Researcher: The target is an aggregation promoting factor-like surface protein from Lactobacillaceae, or possibly one domain of it. Its site is a patch of helices and adjoining loops, and the binder is a nanobody.

Target sequence: MNYTPKTTTTSSYSSTATGSEASAKAWIASKESGGSYSARNGQYVGKYQLSSSYLNGDYSAANQERVADNYVKSRYGSWSAAKSFWQANGWY

Starting nanobody: QVQLQESGGGLVQPGGSLRLSCAASGDTSSLDFWGWYRQSPGKQRELVATINDGGNAAHVYSVKGRFTISRENAKNAWYLQMNSLKPEDTGVYYCHAVDRGFGGSWGQGTQVTVSS

In silico complex, binder last:
């Protein structure tokens, strides 16, 4: 069996969200795009419907996941907080 | 580098009002998210209200209708008007700003105490 080299480097990305955080993240993705990395609404793109300027020209799924995690951490502290905020306001 | 300074905290009776202010100094040109967090005793710091570069304000459900965030771009300042205060609003309130690279800055906090 060929073991794919561990993709713990910056060339691939796995979200750090687990448990209830992963559920909240999926909930937001569902509300924002239905889970589609190719969704677009004006300047808002991808699975998490973030401004394309935050993606900095890299629209790959890995970068969308990375940027979404960073966006939420810096602004809300957690995905659970972001979900609560979305429920109160209809956006995040 | 951005430095933030809060003011306006204090002791107030339930039903009272306070207005928190945050002033930013340094290189504020890349900021695009302004907010207020609070930390109640025994709890984690949580976002209470935010305003974005387009002037869109939002509040968590527990404070909607009672708290209002506003921003004064010319002064690099934002405010939290807190009306109809309740004992559960007691905590340390921090202003927060985030730049386009997701770098966050925090004030040192101002105590708000709502005592019956």
């Amino acid at each position: 069996m060929n073991y794919t080299p561990k993709t713990t480097t910056t060339s691939s990305y796995s979200s750090t969200a687990t448990g209830s955080e992963a559920s909240a993240k999926a909930w937001i993705a569902s509300k924002e795009s239905g889970g589609s990395y190719s969704a677009r609404n004006g300047q808002y793109v991808g699975k998490y419907q973030l401004s394309s300027s935050y993606l900095n020209g890299d629209y790959s799924a890995a970068n969308q996941e990375r940027v979404a995690d960073n966006y939420v951490k810096s602004r809300y502290g957690s995905w659970s907080a972001a979900k609560s905020f979305w429920q109160a306001n209809g956006w995040y | 580098q951005v430095q933030l300074q809060e003011s306006g905290g204090g002791l107030v009776q339930p039903g009272g009002s306070l207005r928190l202010s945050c002033a930013a100094s340094g290189d504020t040109s890349s900021l695009d998210f302004w907010g207020w967090y609070r930390q109640s005793p025994g709890k984690q710091r949580e976002l209470v209200a935010t305003i974005n570069d387009g002037g869109n304000a939002a509040h968590v459900y527990s404070v909607k209708g009672r708290f209002t965030i506003s921003r004064e771009n010319a002064k690099n300042a934002w405010y939290l008007q807190m009306n109809s205060l309740k004992p559960e609003d007691t905590g340390v309130y921090y202003c927060h700003a985030v730049d386009r690279g997701f770098g966050g800055s925090w004030g040192q906090g101002t105590q708000v105490t709502v005592s019956s």

Modeller: The structures and binding effects here are model predictions, so experiments might show something different. Numbering is sequential along each chain, without an antibody scheme. Each step mutates the parent, the best nanobody so far, and carries forward only if it improves on that parent.

Researcher: What does A57->N/F102->Y do? A57 in CDR2 grazes target W91, while F102 in CDR3 rests against target Y54, V67, N70 and Y71.

Modeller: Predicted binding is much weaker, and no reliable binding arrangement emerges. The added hydroxyl may suit the largely hydrophobic patch around binder position 102 poorly, but neither mutation is isolated.

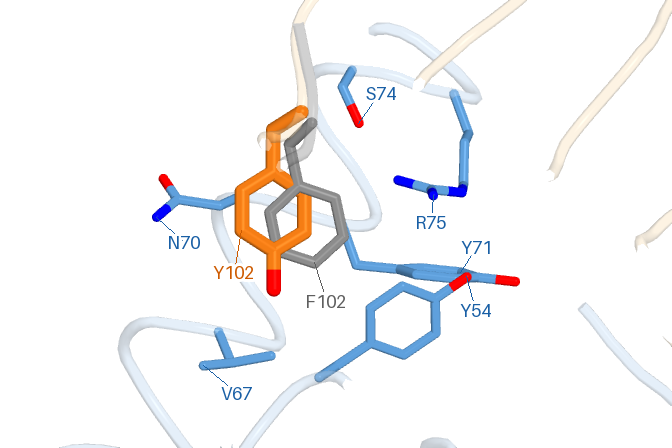
F102->Y near target Y54, V67, N70 and Y71, with the old side chain gray, the new one orange and target residues blue. In every panel, a dashed line is a polar contact in that particular model; some don't hold up in repeat predictions, and the text doesn't count them.

Researcher: And D32->E/A58->L? D32 in CDR1 hydrogen-bonds to target Y54 and forms a salt bridge with R75. A58 in CDR2 touches target F85, N89 and W91.

Modeller: The modelled interface improves, making this the parent. E32 keeps the hydrogen bond but loses the salt bridge, while L58 additionally reaches target Y92. Binder F33 gains contact with target Y71, and binder Y37 and T50 gain hydrogen bonds to the target's G77 backbone and R75, respectively. Leucine may cover the aromatic patch better, though either mutation could be responsible.

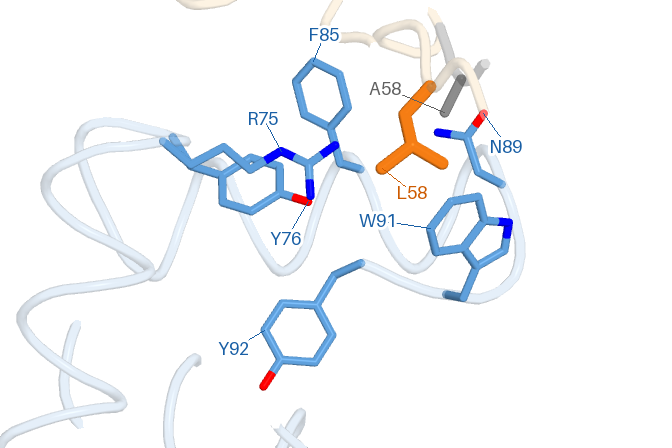
A58->L beside target F85, N89, W91 and Y92.

Researcher: What about N56->R/A57->T in CDR2? N56 lies against target W91, which A57 only brushes.

Modeller: The pair is expected to hurt badly. The nanobody cannot be placed with confidence, so contacts offer no explanation.

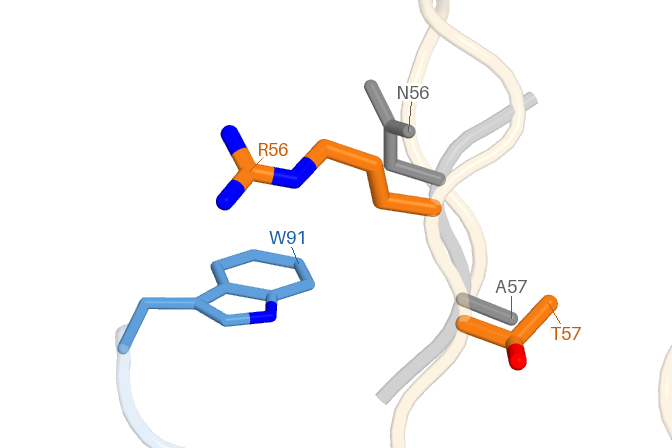
N56->R/A57->T beside target W91.

Researcher: How does N52->D/A57->T fare? N52, also in CDR2, skims target R75 and W91, and A57 skims that same tryptophan.

Modeller: It is predicted to destabilize the complex greatly, leaving no dependable pose. The threonine is shared with the previous step, but that does not establish it as the cause.

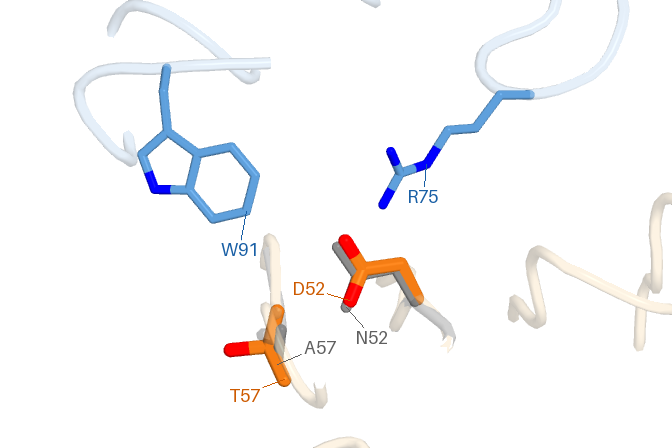
N52->D/A57->T laid onto the parent's pose, near target R75 and W91.

Researcher: Consider L58->Y/H59->N/V98->H/F102->Q. In CDR2, L58 covers target F85, N89, W91 and Y92, and H59 makes a backbone hydrogen bond to target N89. In CDR3, V98 touches target S74, and F102 the patch around target Y71.

Modeller: This is expected to be a far weaker binder, and its placement is uncertain. Exchanging hydrophobic side chains for more polar ones in both loops may undermine packing.

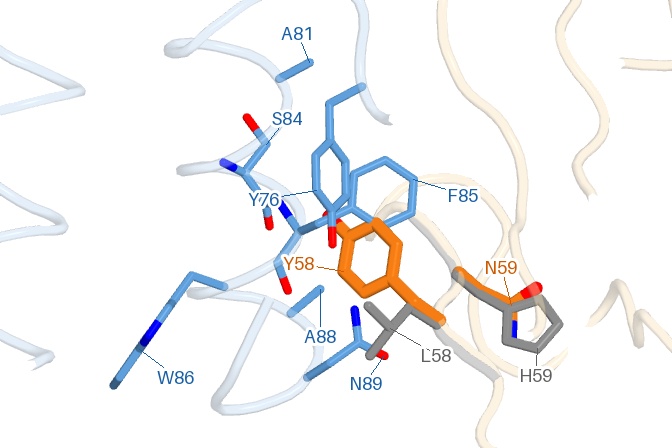
L58->Y/H59->N overlaid on the parent's pose, near target Y76, F85, A88 and N89.

Researcher: What happens with F33->G/V98->I? F33 in CDR1 lies against target Y71 and R75, and V98 against target S74.

Modeller: The modelled interface deteriorates sharply, with no trustworthy pose. Losing the phenyl ring plausibly leaves a gap, although the larger isoleucine could also crowd the target helix.

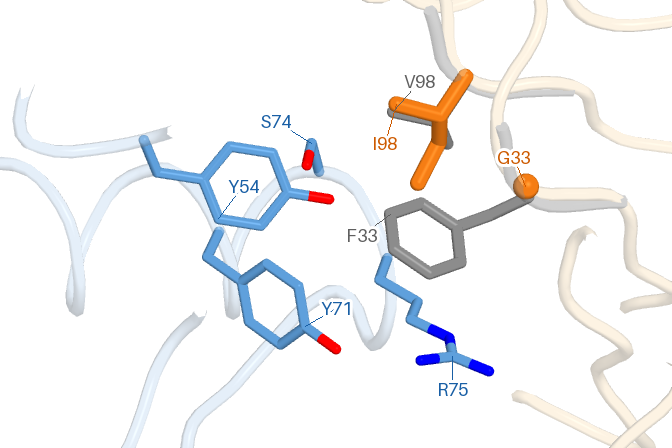
F33->G/V98->I on the parent's pose, with target Y71, S74 and R75.

Researcher: And N52->T/L58->I/R100->D/F102->Y? N52 grazes target R75 and W91, and R100 in CDR3 grazes target S53 and Y54. L58 and F102 occupy their patches around target F85 and Y71.

Modeller: Predicted binding is far weaker, and no clear pose results. Tyrosine at binder position 102 is again a suspect, but the charge reversal and other mutations confound it.

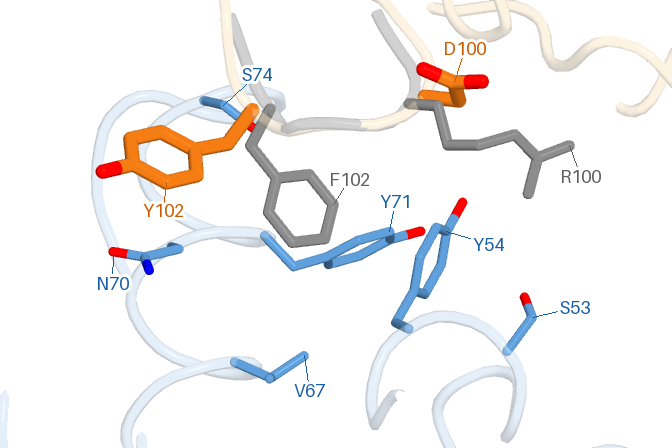
R100->D/F102->Y superimposed on the parent's pose, near target S53, Y54, N70 and Y71.

Researcher: What of N52->H/L58->F? N52 has only marginal contacts, while L58 meets target F85, N89, W91 and Y92.

Modeller: These mutations are expected to hurt greatly. The pose shifts, with H52 against target W91 and F58 on target S84, F85 and A88. Binder E32 gains a salt bridge to target R75, but binder T50 loses its bond there, and binder L47 leaves target F85. The two rings may be too bulky together for the earlier arrangement.

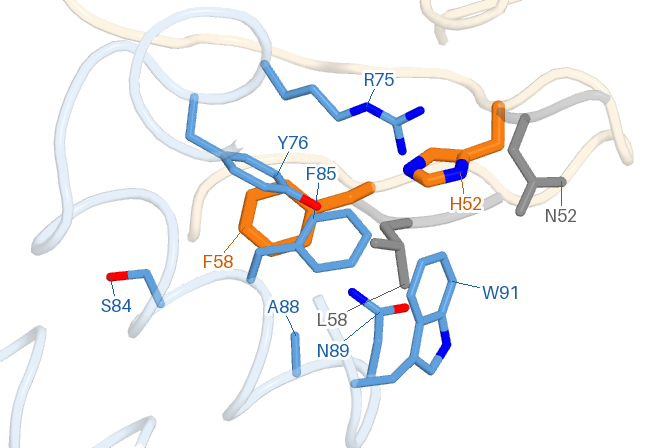
N52->H/L58->F with target S84, F85, A88 and W91.

Researcher: From those same parent contacts, what does N52->D/L58->G do?

Modeller: It is predicted to stabilize the complex and becomes the parent. D52 makes no lasting contact, and G58 only skims the target. Binder E32 gains packing with target Y54 and a salt bridge to R75, while binder F33 trades target Y71 for Y76. The hydrogen bonds gained earlier by binder Y37 and T50 disappear. A less bulky CDR2 may let CDR1 settle differently, though the mutations cannot be separated.

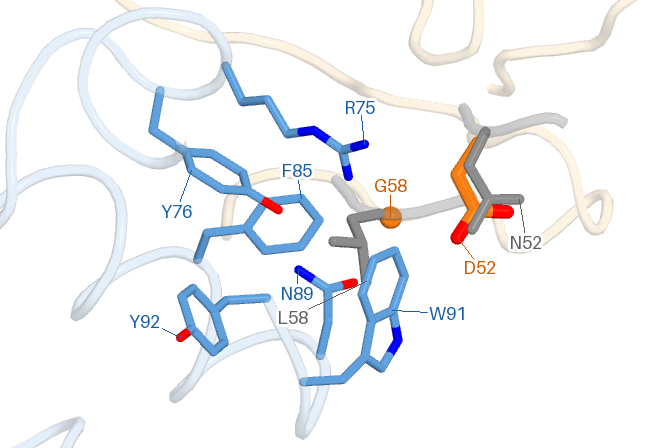
N52->D/L58->G near target R75, F85, N89 and W91.

Researcher: How about F33->W/F102->I? F33 now sits on target R75 and Y76, and F102 still meets target Y54, V67, N70 and Y71.

Modeller: The modelled interface deteriorates severely. W33 keeps its neighbors and adds target W91, but I102 retains only target N70. Losing the broad aromatic face at binder position 102 probably outweighs the added contact.

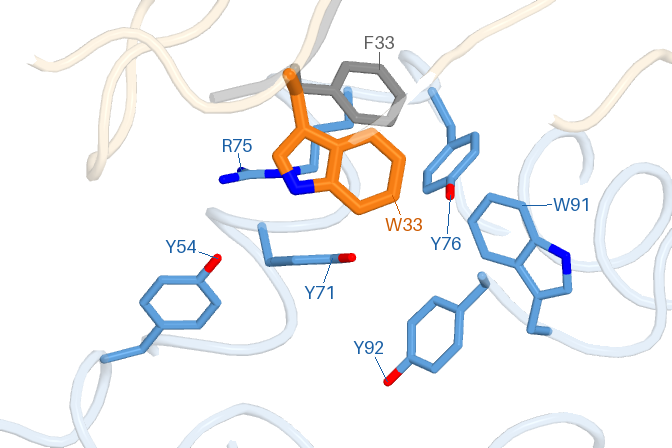
F33->W among target R75, Y76 and W91.

Researcher: And F33->L/G58->A? F33 contacts target R75 and Y76, while G58 brushes target F85, N89 and W91.

Modeller: A much weaker binder is expected, with no reliable placement. Leucine lacks the flat ring that may suit the target's arginine and tyrosine, though the alanine could contribute.

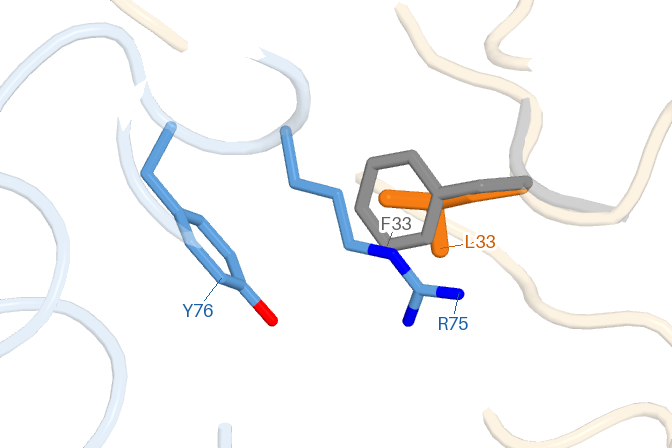
F33->L laid onto the parent's pose, beside target R75 and Y76.

Researcher: Take F33->W/G58->V/H96->S/V98->K. F33 and G58 sit as before. H96 in CDR3 hydrogen-bonds to the target's S74 backbone, and V98 touches target S74 and R75.

Modeller: The combination is predicted to destabilize the complex severely, and the pose is unresolved. Lysine may be repelled by target R75, and serine may be too short to preserve the hydrogen bond.

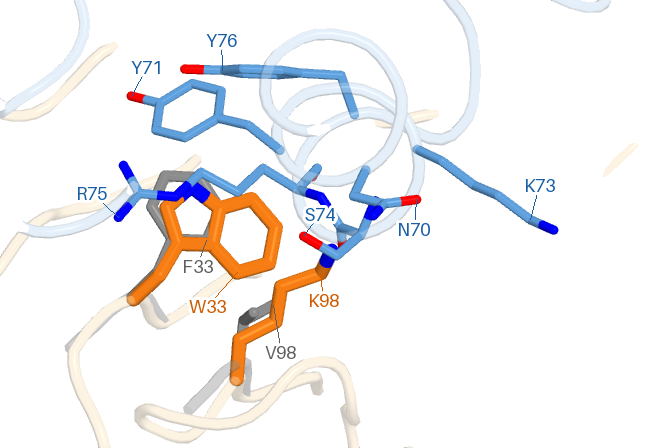
F33->W/V98->K on the parent's pose, near target K73, S74, R75 and Y76.

Researcher: What about N56->R/D99->T/G101->Y/G104->V? N56 rests on target W91, and the other three, all in CDR3, have no persistent target contact.

Modeller: Predicted binding is stronger, so all four carry forward. R56 stays on target W91, V104 reaches target S74, and binder H96 adds packing against target R75. T99 and Y101 make no steady contact, and binder E32 loses its packing with target Y54. Wider coverage of the helix may explain the gain, but no single mutation can be credited.

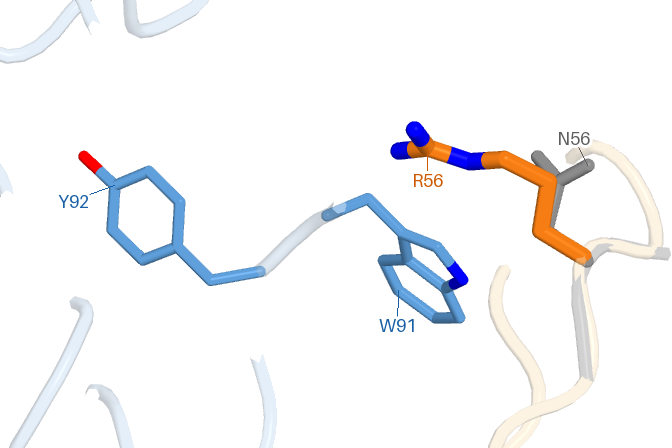
N56->R beside target W91 and Y92.

Researcher: How does A57->T/G58->A compare? Both old residues lightly touch target N89 and W91, and G58 also grazes target F85.

Modeller: It is expected to hurt. Yet A58 sits more closely against those target residues, binder E32 regains packing with target Y54, and binder Y37 bonds to the target's G77 backbone. These contacts do not explain the loss.

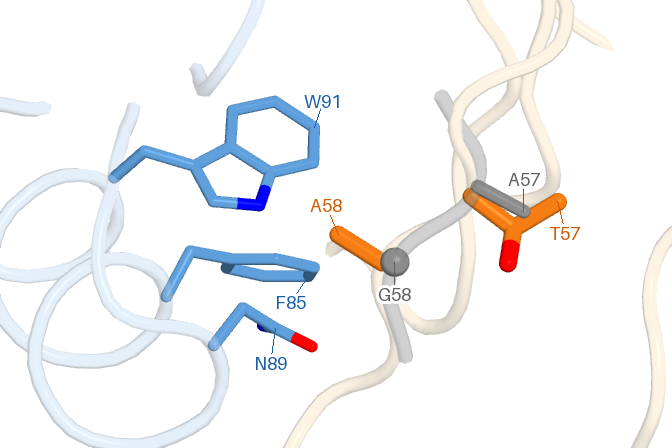
A57->T/G58->A with target F85, N89 and W91.

Researcher: And R56->V/G58->M? R56 lies on target W91, with G58 just skirting the same patch.

Modeller: Predicted binding is much weaker, without a credible pose. Valine may cover the tryptophan poorly, or methionine may need more room than this parent allows.

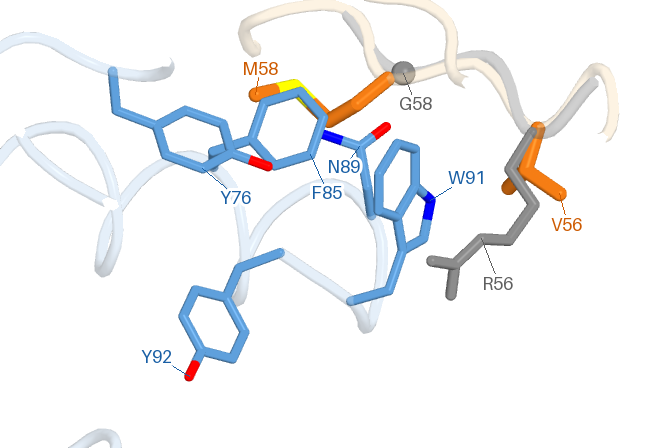
R56->V/G58->M overlaid on the parent's pose, near target F85, N89, W91 and Y92.

Researcher: What does E32->D/R56->N/A57->T/G58->L give? E32 hydrogen-bonds to target Y54, R56 contacts target W91, and A57 and G58 make only glancing contacts.

Modeller: This is expected to be a far weaker binder. D32 keeps the hydrogen bond and forms a salt bridge with target R75, N56 stays on target W91, and L58 spreads across the aromatic patch. However, binder T50 loses target F85, and binder V98 loses target R75. Leucine was part of an earlier improvement, so its effect probably depends on the surrounding sequence.

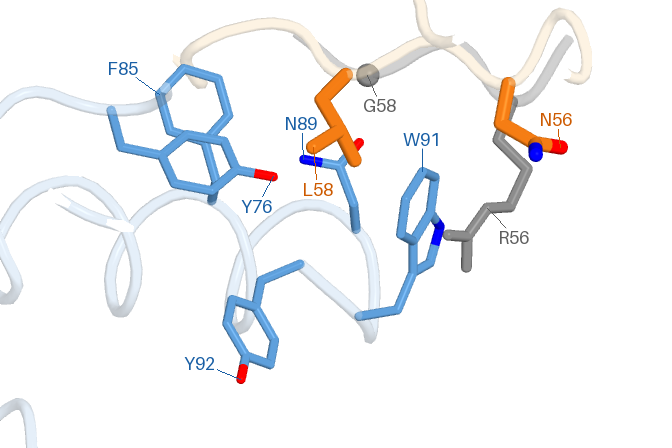
R56->N/G58->L among target Y76, F85, N89, W91 and Y92.

Researcher: What about F33->Y/A57->T? F33 rests against target R75 and Y76, and A57 brushes target N89 and W91.

Modeller: Predicted binding is essentially unchanged, so the parent stays. Y33 preserves the ring's contacts, and T57 makes a backbone hydrogen bond to target W91. Both seem tolerated here, although opposing effects could cancel.

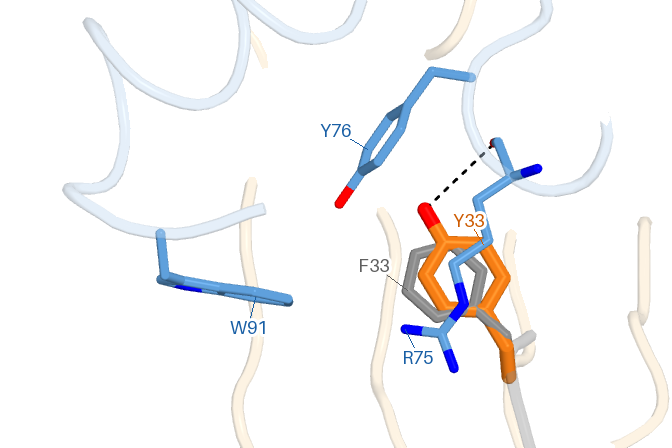
F33->Y beside target R75, Y76 and W91.

Researcher: Which design is best overall?

Modeller: The one carrying D32->E/N52->D/N56->R/A58->G/D99->T/G101->Y/G104->V. It is expected to be a much stronger binder than the start, and its interface is confidently predicted.

Final sequence: QVQLQESGGGLVQPGGSLRLSCAASGDTSSLEFWGWYRQSPGKQRELVATIDDGGRAGHVYSVKGRFTISRENAKNAWYLQMNSLKPEDTGVYYCHAVTRYFGVSWGQGTQVTVSS

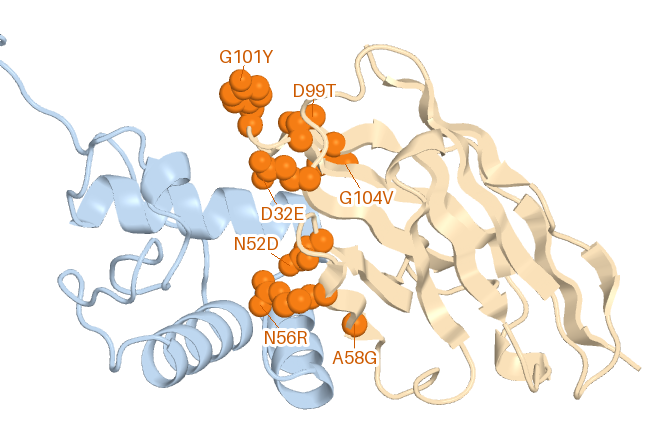
The whole final complex, with the target pale blue, the binder pale orange and side chains that differ from the start as orange spheres.

Researcher: What does this target want from a binder?

Modeller: The predictions favor aromatic rings against its helices: binder F102 on target Y54, V67, N70 and Y71, and phenylalanine or tyrosine at binder position 33 on target R75 and Y76. Nearby, they favor an acidic residue at binder position 32 bonding to target Y54, and binder H96, V98 and V104 around target S74 and R75.

Across the site, the favored design lays binder R56 on target W91, and binder L47 and T50 on target F85. Binder Y37, Y61 and K64 in the framework hydrogen-bond to the target backbone, though no step varies them. Glycine is favored at binder position 58 in this sequence, where extra contacts do not bring stronger predicted binding.

The predictions argue against replacing binder F102, removing the ring at 33, or placing aromatics at 58 or a positive charge at 98. Because every step combines mutations, these preferences remain inferences from the combinations.